# Nanobody mutations at the surface of a Colletotrichum DRBM domain

The target was a DRBM (double-stranded RNA-binding motif) domain-containing protein from the fungus Colletotrichum, possibly just one domain of it. Its site spanned two helices, the loops following them and neighboring strand residues.

Target sequence: MSASSYNSQAGTWQERLKDACREANIHPPVFQIVSDRRGGRTAWSSRVTVHGRTLSARFWYDGKNINNAKEDAAEMALNYLTGSNPSWSGSYKST

Starting nanobody: QVQLQESGGGLVQAGGSLRLSCAKSGRFSLKLVIGWFRQAPGKEREFVAAIEWDSGSTNYADSVKGRFTILRDKGMNTAYLQMNSLEPEDTAVYYCAAGIFLDSDQSEYSFWGQGTQVTVSS

Here is the predicted structure of the unmutated complex.
Amino acid sequence: MSASSYNSQAGTWQERLKDACREANIHPPVFQIVSDRRGGRTAWSSRVTVHGRTLSARFWYDGKNINNAKEDAAEMALNYLTGSNPSWSGSYKST
Amino acid sequence: QVQLQESGGGLVQAGGSLRLSCAKSGRFSLKLVIGWFRQAPGKEREFVAAIEWDSGSTNYADSVKGRFTILRDKGMNTAYLQMNSLEPEDTAVYYCAAGIFLDSDQSEYSFWGQGTQVTVSS
Repeated sequence: MSASSYNSQAGTWQERLKDACREANIHPPVFQIVSDRRGGRTAWSSRVTVHGRTLSARFWYDGKNINNAKEDAAEMALNYLTGSNPSWSGSYKST
Repeated sequence: QVQLQESGGGLVQAGGSLRLSCAKSGRFSLKLVIGWFRQAPGKEREFVAAIEWDSGSTNYADSVKGRFTILRDKGMNTAYLQMNSLEPEDTAVYYCAAGIFLDSDQSEYSFWGQGTQVTVSS
């Protein structure tokens, strides 16, 4: 396996979220990468927008692990959209 | 994908009752909401009622509160719209719809049935 961030066998949160959106006949998820610099180090996180709702990753990651930020955000989105973890913020329709 | 088929429409006298059914089939991995909408001749399609499949939480249009009840039977894979105290103004084609959020906005619903006619005579 050449890349740890890729899993064509549908094991990743990003792929599961994309497939769920296709199944539900809604637009594919849109990811935003965000950063925060403190003390000469940069930390990275992600947001994902699905059907007008924006969900945030739980954690901040170093630059080597930006795909983990997207995986984190995708997990949060899927849990929200399936009802598995309704407790985090950012669940309101943005319109 | 979810597929929907409505039944139970017909002609009924004012003050009467009618129950519509919406049979669903197929798989859906996200939260499921079933909604009812209606469209009278020459008017825009309007929201009637919706139910979250798992929780049973509901939302109703003001014009039908107290007269209509949305229900679902998970074992029969069917949602129902019980319509009581029907008025001529309730005459419309009634549509079953499916989406992921409990919402009155029809743009939130991605799957639609074919519609069933309800006619309320005076």

Residues were numbered sequentially along each chain, without an antibody numbering scheme. All structures and binding effects were computed, and none was tested experimentally. Each variant was made from the baseline, the best design up to that point, and compared with it.

## The CDR1 and CDR3 contacts

p.Lys31Tyr/p.Glu108Asn/p.Phe111Asn in the binder was expected to lower affinity sharply. In CDR1, Lys31 had made a backbone hydrogen bond with target Leu81 and lain against Leu81, Thr82 and Gly83. In CDR3, Glu108 had hydrogen-bonded to target His51 and formed a salt bridge with Arg53, while Phe111 covered Ala24 and Asn25. The variant could not be placed reliably. Losing a charge pair and an aromatic surface plausibly hurt, but the mutations' effects were inseparable.

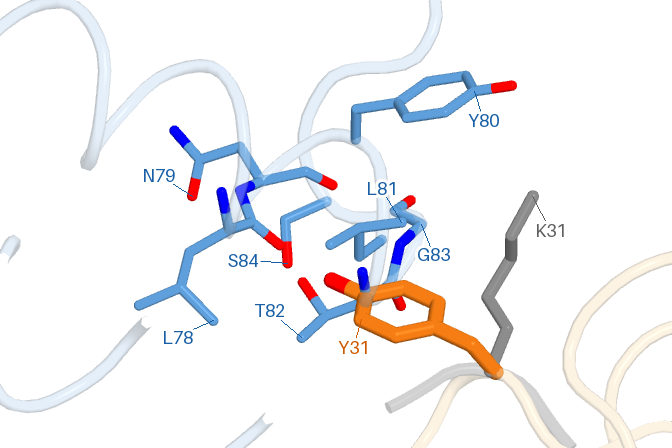
p.Lys31Tyr laid onto the baseline pose near target Leu81, Thr82 and Gly83, with the old side chain gray, the new one orange and target residues blue. Dashes in these pictures mark polar contacts in a single prediction; the discussion ignores those that don't recur across predictions.

According to the model, p.Lys31Arg likely had little effect on binding. Arginine kept the backbone bond with target Leu81 and added a hydrogen bond to the Tyr80 backbone, but gave up Thr82 and Gly83. The trade appeared even, and the baseline stood.

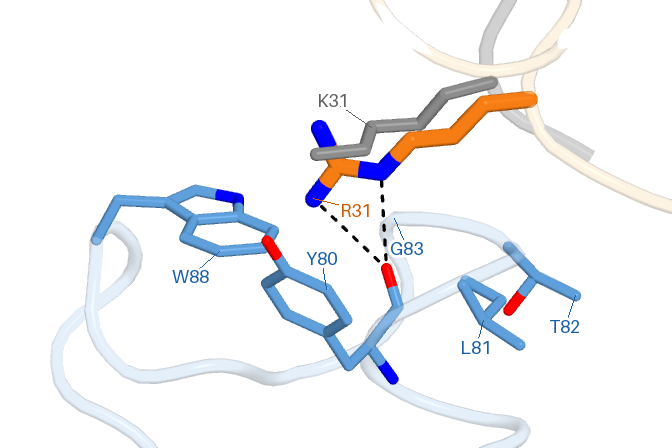
p.Lys31Arg beside target Tyr80, Leu81, Thr82 and Gly83.

The binder with p.Ser107Tyr was a comparable predicted hit to the baseline and was not kept. This CDR3 serine had only grazed target His51, and tyrosine found no lasting partner. Nearby contacts shifted without net benefit, with binder Leu102 meeting target His51 and Arg53 as binder Phe101 left His51.

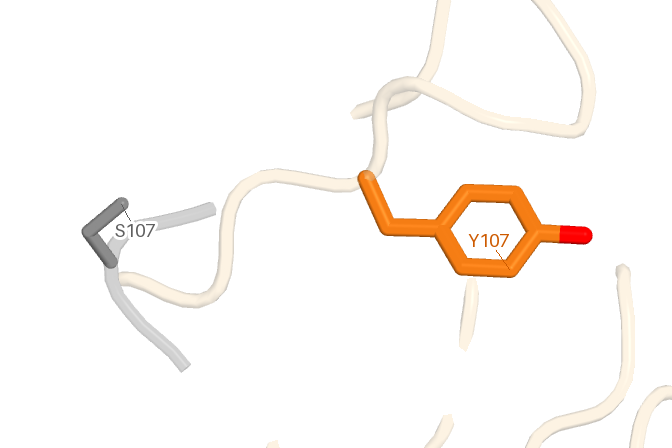
p.Ser107Tyr with the old binder laid onto the new pose and no target residue close enough to draw.

Given p.Phe101Met/p.Ser107Thr, the model expected diminished binding. Phe101 in CDR3 had rested against target His51, Arg53, Tyr80 and Leu81, and the variant had no dependable pose. A flat ring may suit that surface better than flexible methionine. Position 107 had tolerated tyrosine, making the loss of Phe101 the likelier cause, though this was not isolated.

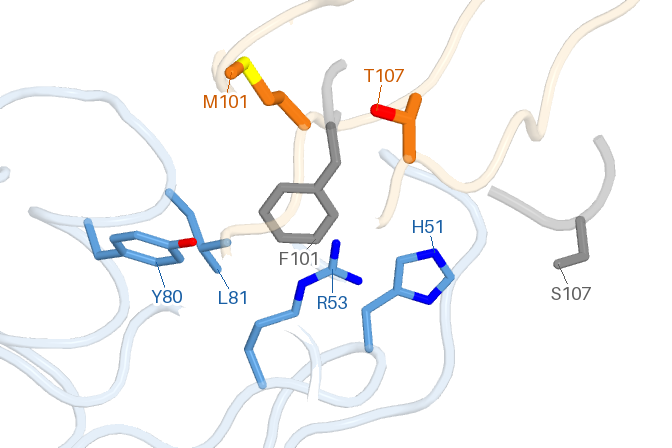
p.Phe101Met/p.Ser107Thr laid onto the baseline pose near target His51, Arg53, Tyr80 and Leu81.

## CDR1 against the helices

The p.Leu30Ser variant was predicted to be a far worse binder than the baseline. Leu30 had bridged target Ala20 and Leu81, one from each helix, and with serine no convincing pose emerged. A small polar side chain presumably left this hydrophobic patch uncovered.

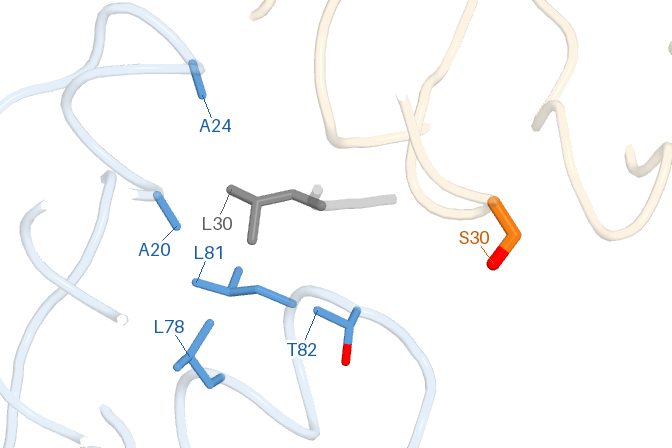
p.Leu30Ser laid onto the baseline pose near target Ala20, Ala24 and Leu81.

p.Ser29Glu/p.Leu30Arg/p.Ser107Gly was expected to reduce affinity greatly. Ser29 had hydrogen-bonded to target Glu23 through both backbone and side chain, and the variant's placement was uncertain. Glutamate could repel Glu23, arginine put a charge where leucine had packed, and glycine might loosen CDR3. The leucine's loss could have sufficed, although no mutation here was tested alone.

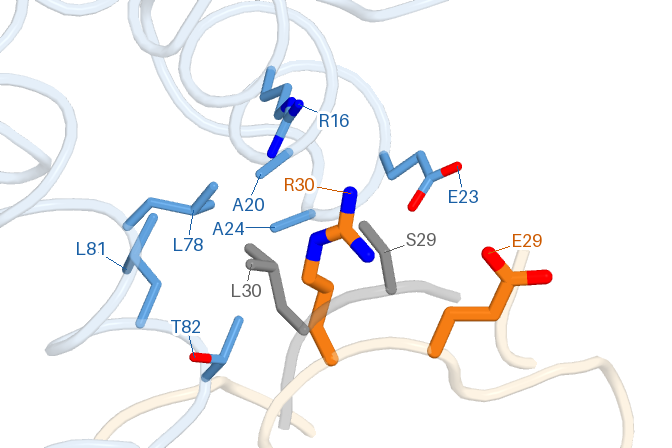
p.Ser29Glu/p.Leu30Arg near target Arg16, Ala20, Glu23 and Leu81.

By the model's account, p.Phe28Thr likely left binding about the same. Phe28 had leaned on target Ala24, whereas threonine held no steady contact. Binder Ser29 also lost its bonds to target Glu23, and binder Ile100 moved from His51 to Leu81. The contacts did not explain why these losses cost so little. Phe28 stayed.

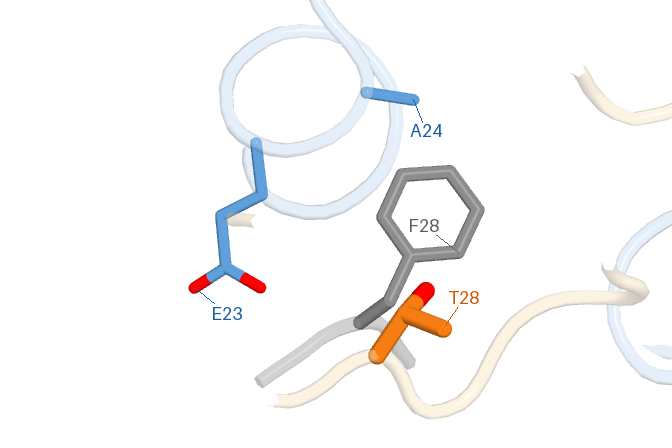
p.Phe28Thr beside target Glu23 and Ala24.

## The helix ends and adjoining loops

The binder with p.Lys31Arg/p.Gln106Pro/p.Ser110Thr was a stronger predicted hit and became the baseline. Arg31 again reached the backbone of target Tyr80. In CDR3, Thr110 kept serine's hydrogen bond to the Ala24 backbone and its packing on Asn25, but now bonded to Asn25 through its own backbone. Binder Glu108 likewise switched to a backbone bond with target His51. Neither glutamine nor proline at 106 steadily touched the target. Since Arg31 alone had been neutral, a loop stiffened by proline or branched threonine was a plausible explanation.

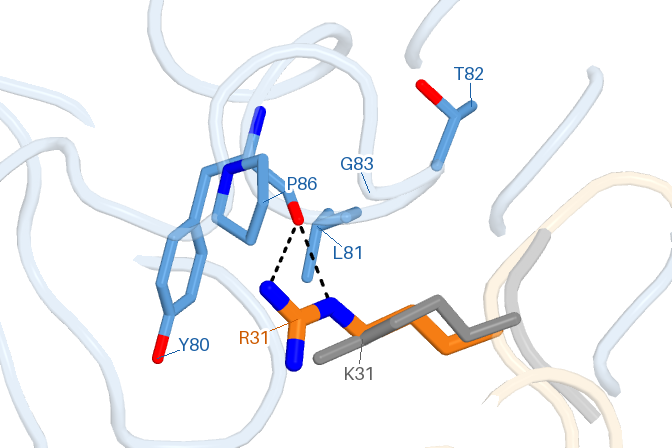
p.Lys31Arg, part of the combined variant, beside target Tyr80, Leu81 and Thr82.

With p.Phe28Met, the model expected improved binding, and the mutation was carried forward. Methionine lay against target Ala24 just as phenylalanine had, so the contacts did not account for the gain. Its flexible chain may have fitted the helix surface more closely than either a rigid ring or a short threonine.

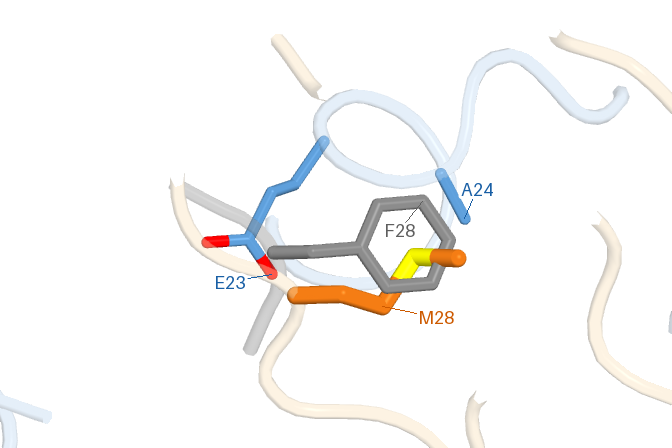
p.Phe28Met beside target Glu23 and Ala24.

Against this target, the p.Leu30Val variant was modeled as a worse binder than the baseline. Valine still touched target Leu81 but no longer reached Ala20. Hydrophobic character alone was apparently insufficient, and the position seemed to need leucine's length to span both helices.

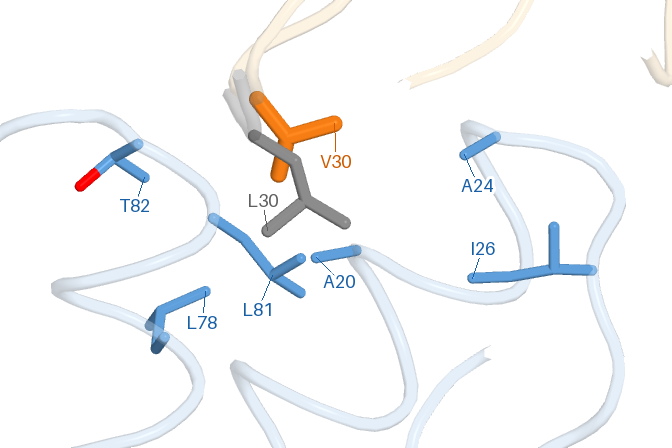
p.Leu30Val near target Ala20, Ile26 and Leu81.

p.Arg27Lys/p.Ile100Met was expected to lower affinity. Either basic residue at CDR1 position 27 only brushed target Glu23. In CDR3, methionine extended isoleucine's contact with target His51 to Ile26 and Leu81. The wider contact did not explain the decline, which could not be assigned to either mutation. Touching more residues was no guarantee of a better design.

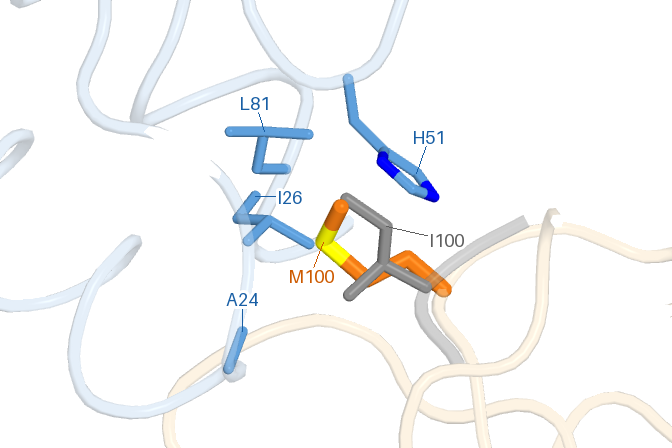
p.Ile100Met near target Ile26, His51 and Leu81.

The model suggested that p.Met28Leu/p.Ser29Ile/p.Asp103Ser likely made little difference to binding. Leu28 touched target Glu23 as well as Ala24, while Ile29 kept the backbone bond to Glu23 but lacked serine's side-chain bond. In CDR3, Asp103 had formed a salt bridge with target Arg53 in the baseline, and serine made no lasting contact. Added packing may have offset the polar losses. The baseline was retained.

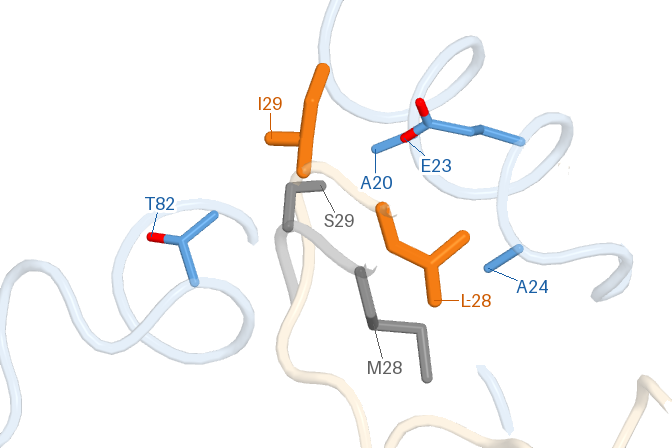
p.Met28Leu/p.Ser29Ile beside target Ala20, Glu23 and Ala24.

The binder with the reversion p.Arg31Lys was predicted to be a comparable hit. Lysine dropped the bond to the backbone of target Tyr80, regained Gly83 and preserved the backbone pairing with Leu81. Arg31 remained in the baseline, but this result further pointed to Pro106, Thr110 or both as the source of their variant's gain.

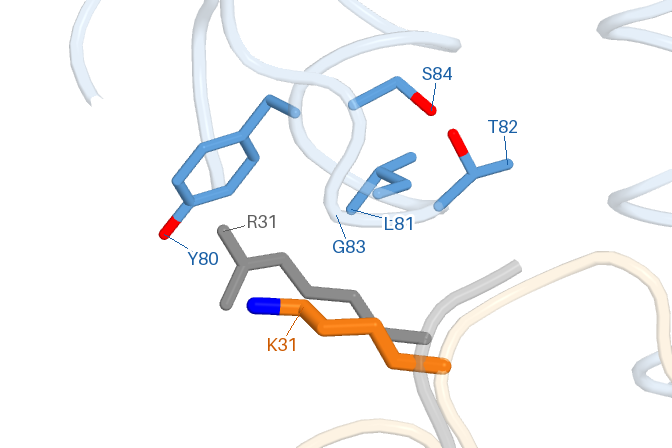
p.Arg31Lys beside target Tyr80, Leu81, Thr82 and Gly83.

## The surface around Ala20, Glu23 and Ala24

Given p.Phe111Asp, the model expected greatly diminished binding. The CDR3 ring had covered target Ala24 and Asn25, which aspartate hardly reached. Binder Ser29 lost its backbone bond to target Glu23, and new contacts from binder Gln1 and Ile100 did not compensate. Together with the earlier variant containing Asn111, this suggested that the spot needed a large nonpolar surface.

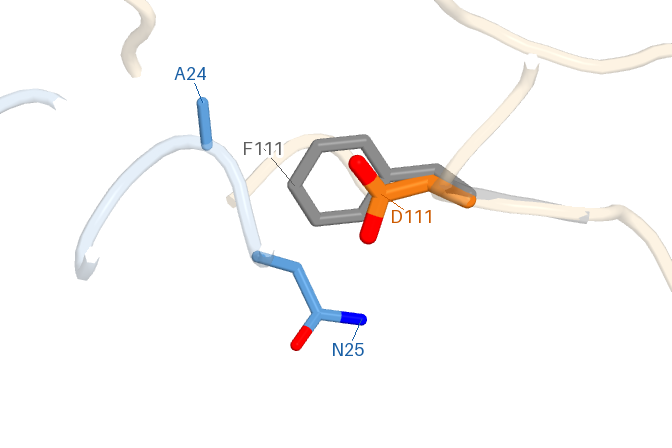
p.Phe111Asp near target Ala24 and Asn25, with the old binder laid onto the new pose.

The p.Ser29Val/p.Asp103Ser variant was predicted to be a better binder and replaced the baseline. Valine gave up serine's side-chain bond to target Glu23, kept the backbone bond and gained packing on Ala20. Binder Met28 now also touched Glu23, while Ser103 again lacked the salt bridge to target Arg53. The earlier neutral variant had shared Ser103 but carried Leu28 and Ile29, with no contact from position 29 to Ala20. Valine's fit alongside Met28 may therefore have mattered, although neither new mutation was tested alone.

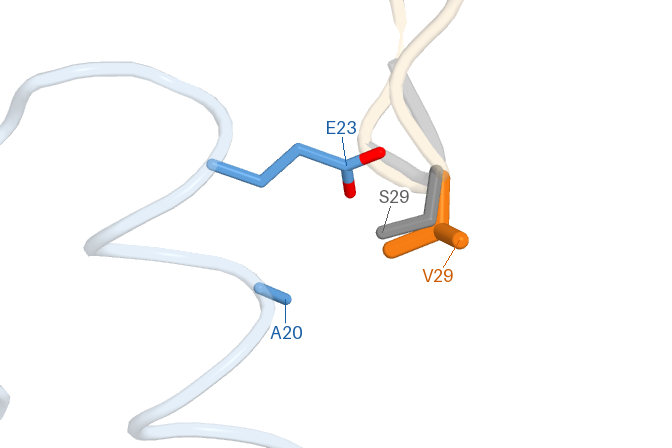
p.Ser29Val beside target Ala20 and Glu23.

p.Leu30Tyr was expected to weaken affinity severely. Tyrosine left target Ala20 and Leu81 for Glu23 and Ala24, while binder Met28 and Val29 lost their packing on that helix. Extra CDR3 contacts with target Tyr80 and Leu81 did not make up for it. The ring was probably too bulky for leucine's place and displaced its neighbors.

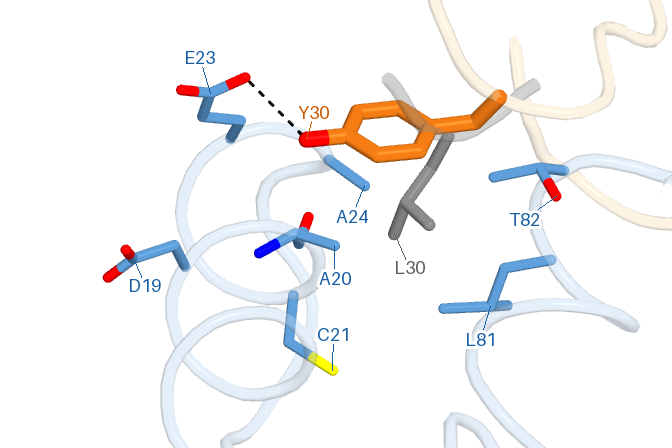
p.Leu30Tyr near target Ala20, Glu23, Ala24 and Leu81.

## The interface as a whole

The best design carried p.Phe28Met/p.Ser29Val/p.Lys31Arg/p.Asp103Ser/p.Gln106Pro/p.Ser110Thr. It was predicted to bind far better than the starting nanobody, and its interface was modeled with confidence.

Final nanobody: QVQLQESGGGLVQAGGSLRLSCAKSGRMVLRLVIGWFRQAPGKEREFVAAIEWDSGSTNYADSVKGRFTILRDKGMNTAYLQMNSLEPEDTAVYYCAAGIFLSSDPSEYTFWGQGTQVTVSS

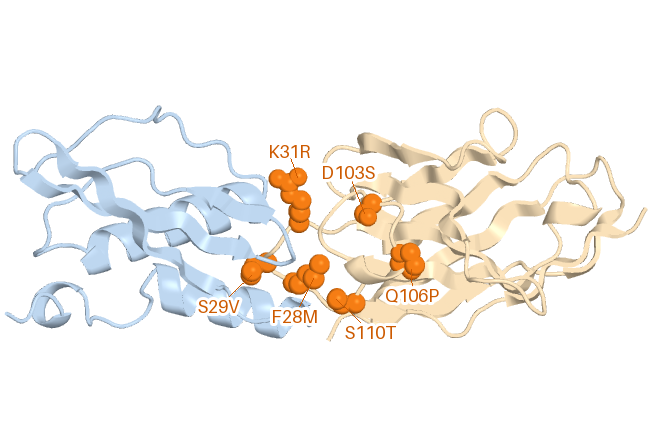
The final complex, with the target pale blue, the binder pale orange and side chains that differ from the start as orange spheres.

In CDR1, the predictions favored leucine at position 30, bridging target Ala20 and Leu81, flanked by flexible Met28 and compact, nonpolar Val29 on the Ala20–Ala24 helix. Lysine and arginine served equally at 31, both preserving the backbone bond with target Leu81.

In CDR3, they favored aromatic Phe111 over target Ala24 and Asn25. With less direct evidence, they also supported Phe101 against target His51, Arg53 and Leu81, acidic Glu108 opposite Arg53, and Thr110 at Ala24 and Asn25 in combination with Pro106. The Asp103 salt bridge appeared dispensable, and tyrosine at 107 offered nothing. The clearest changes to avoid were a shorter, bulkier or polar side chain at binder position 30 and a small polar or acidic one at 111.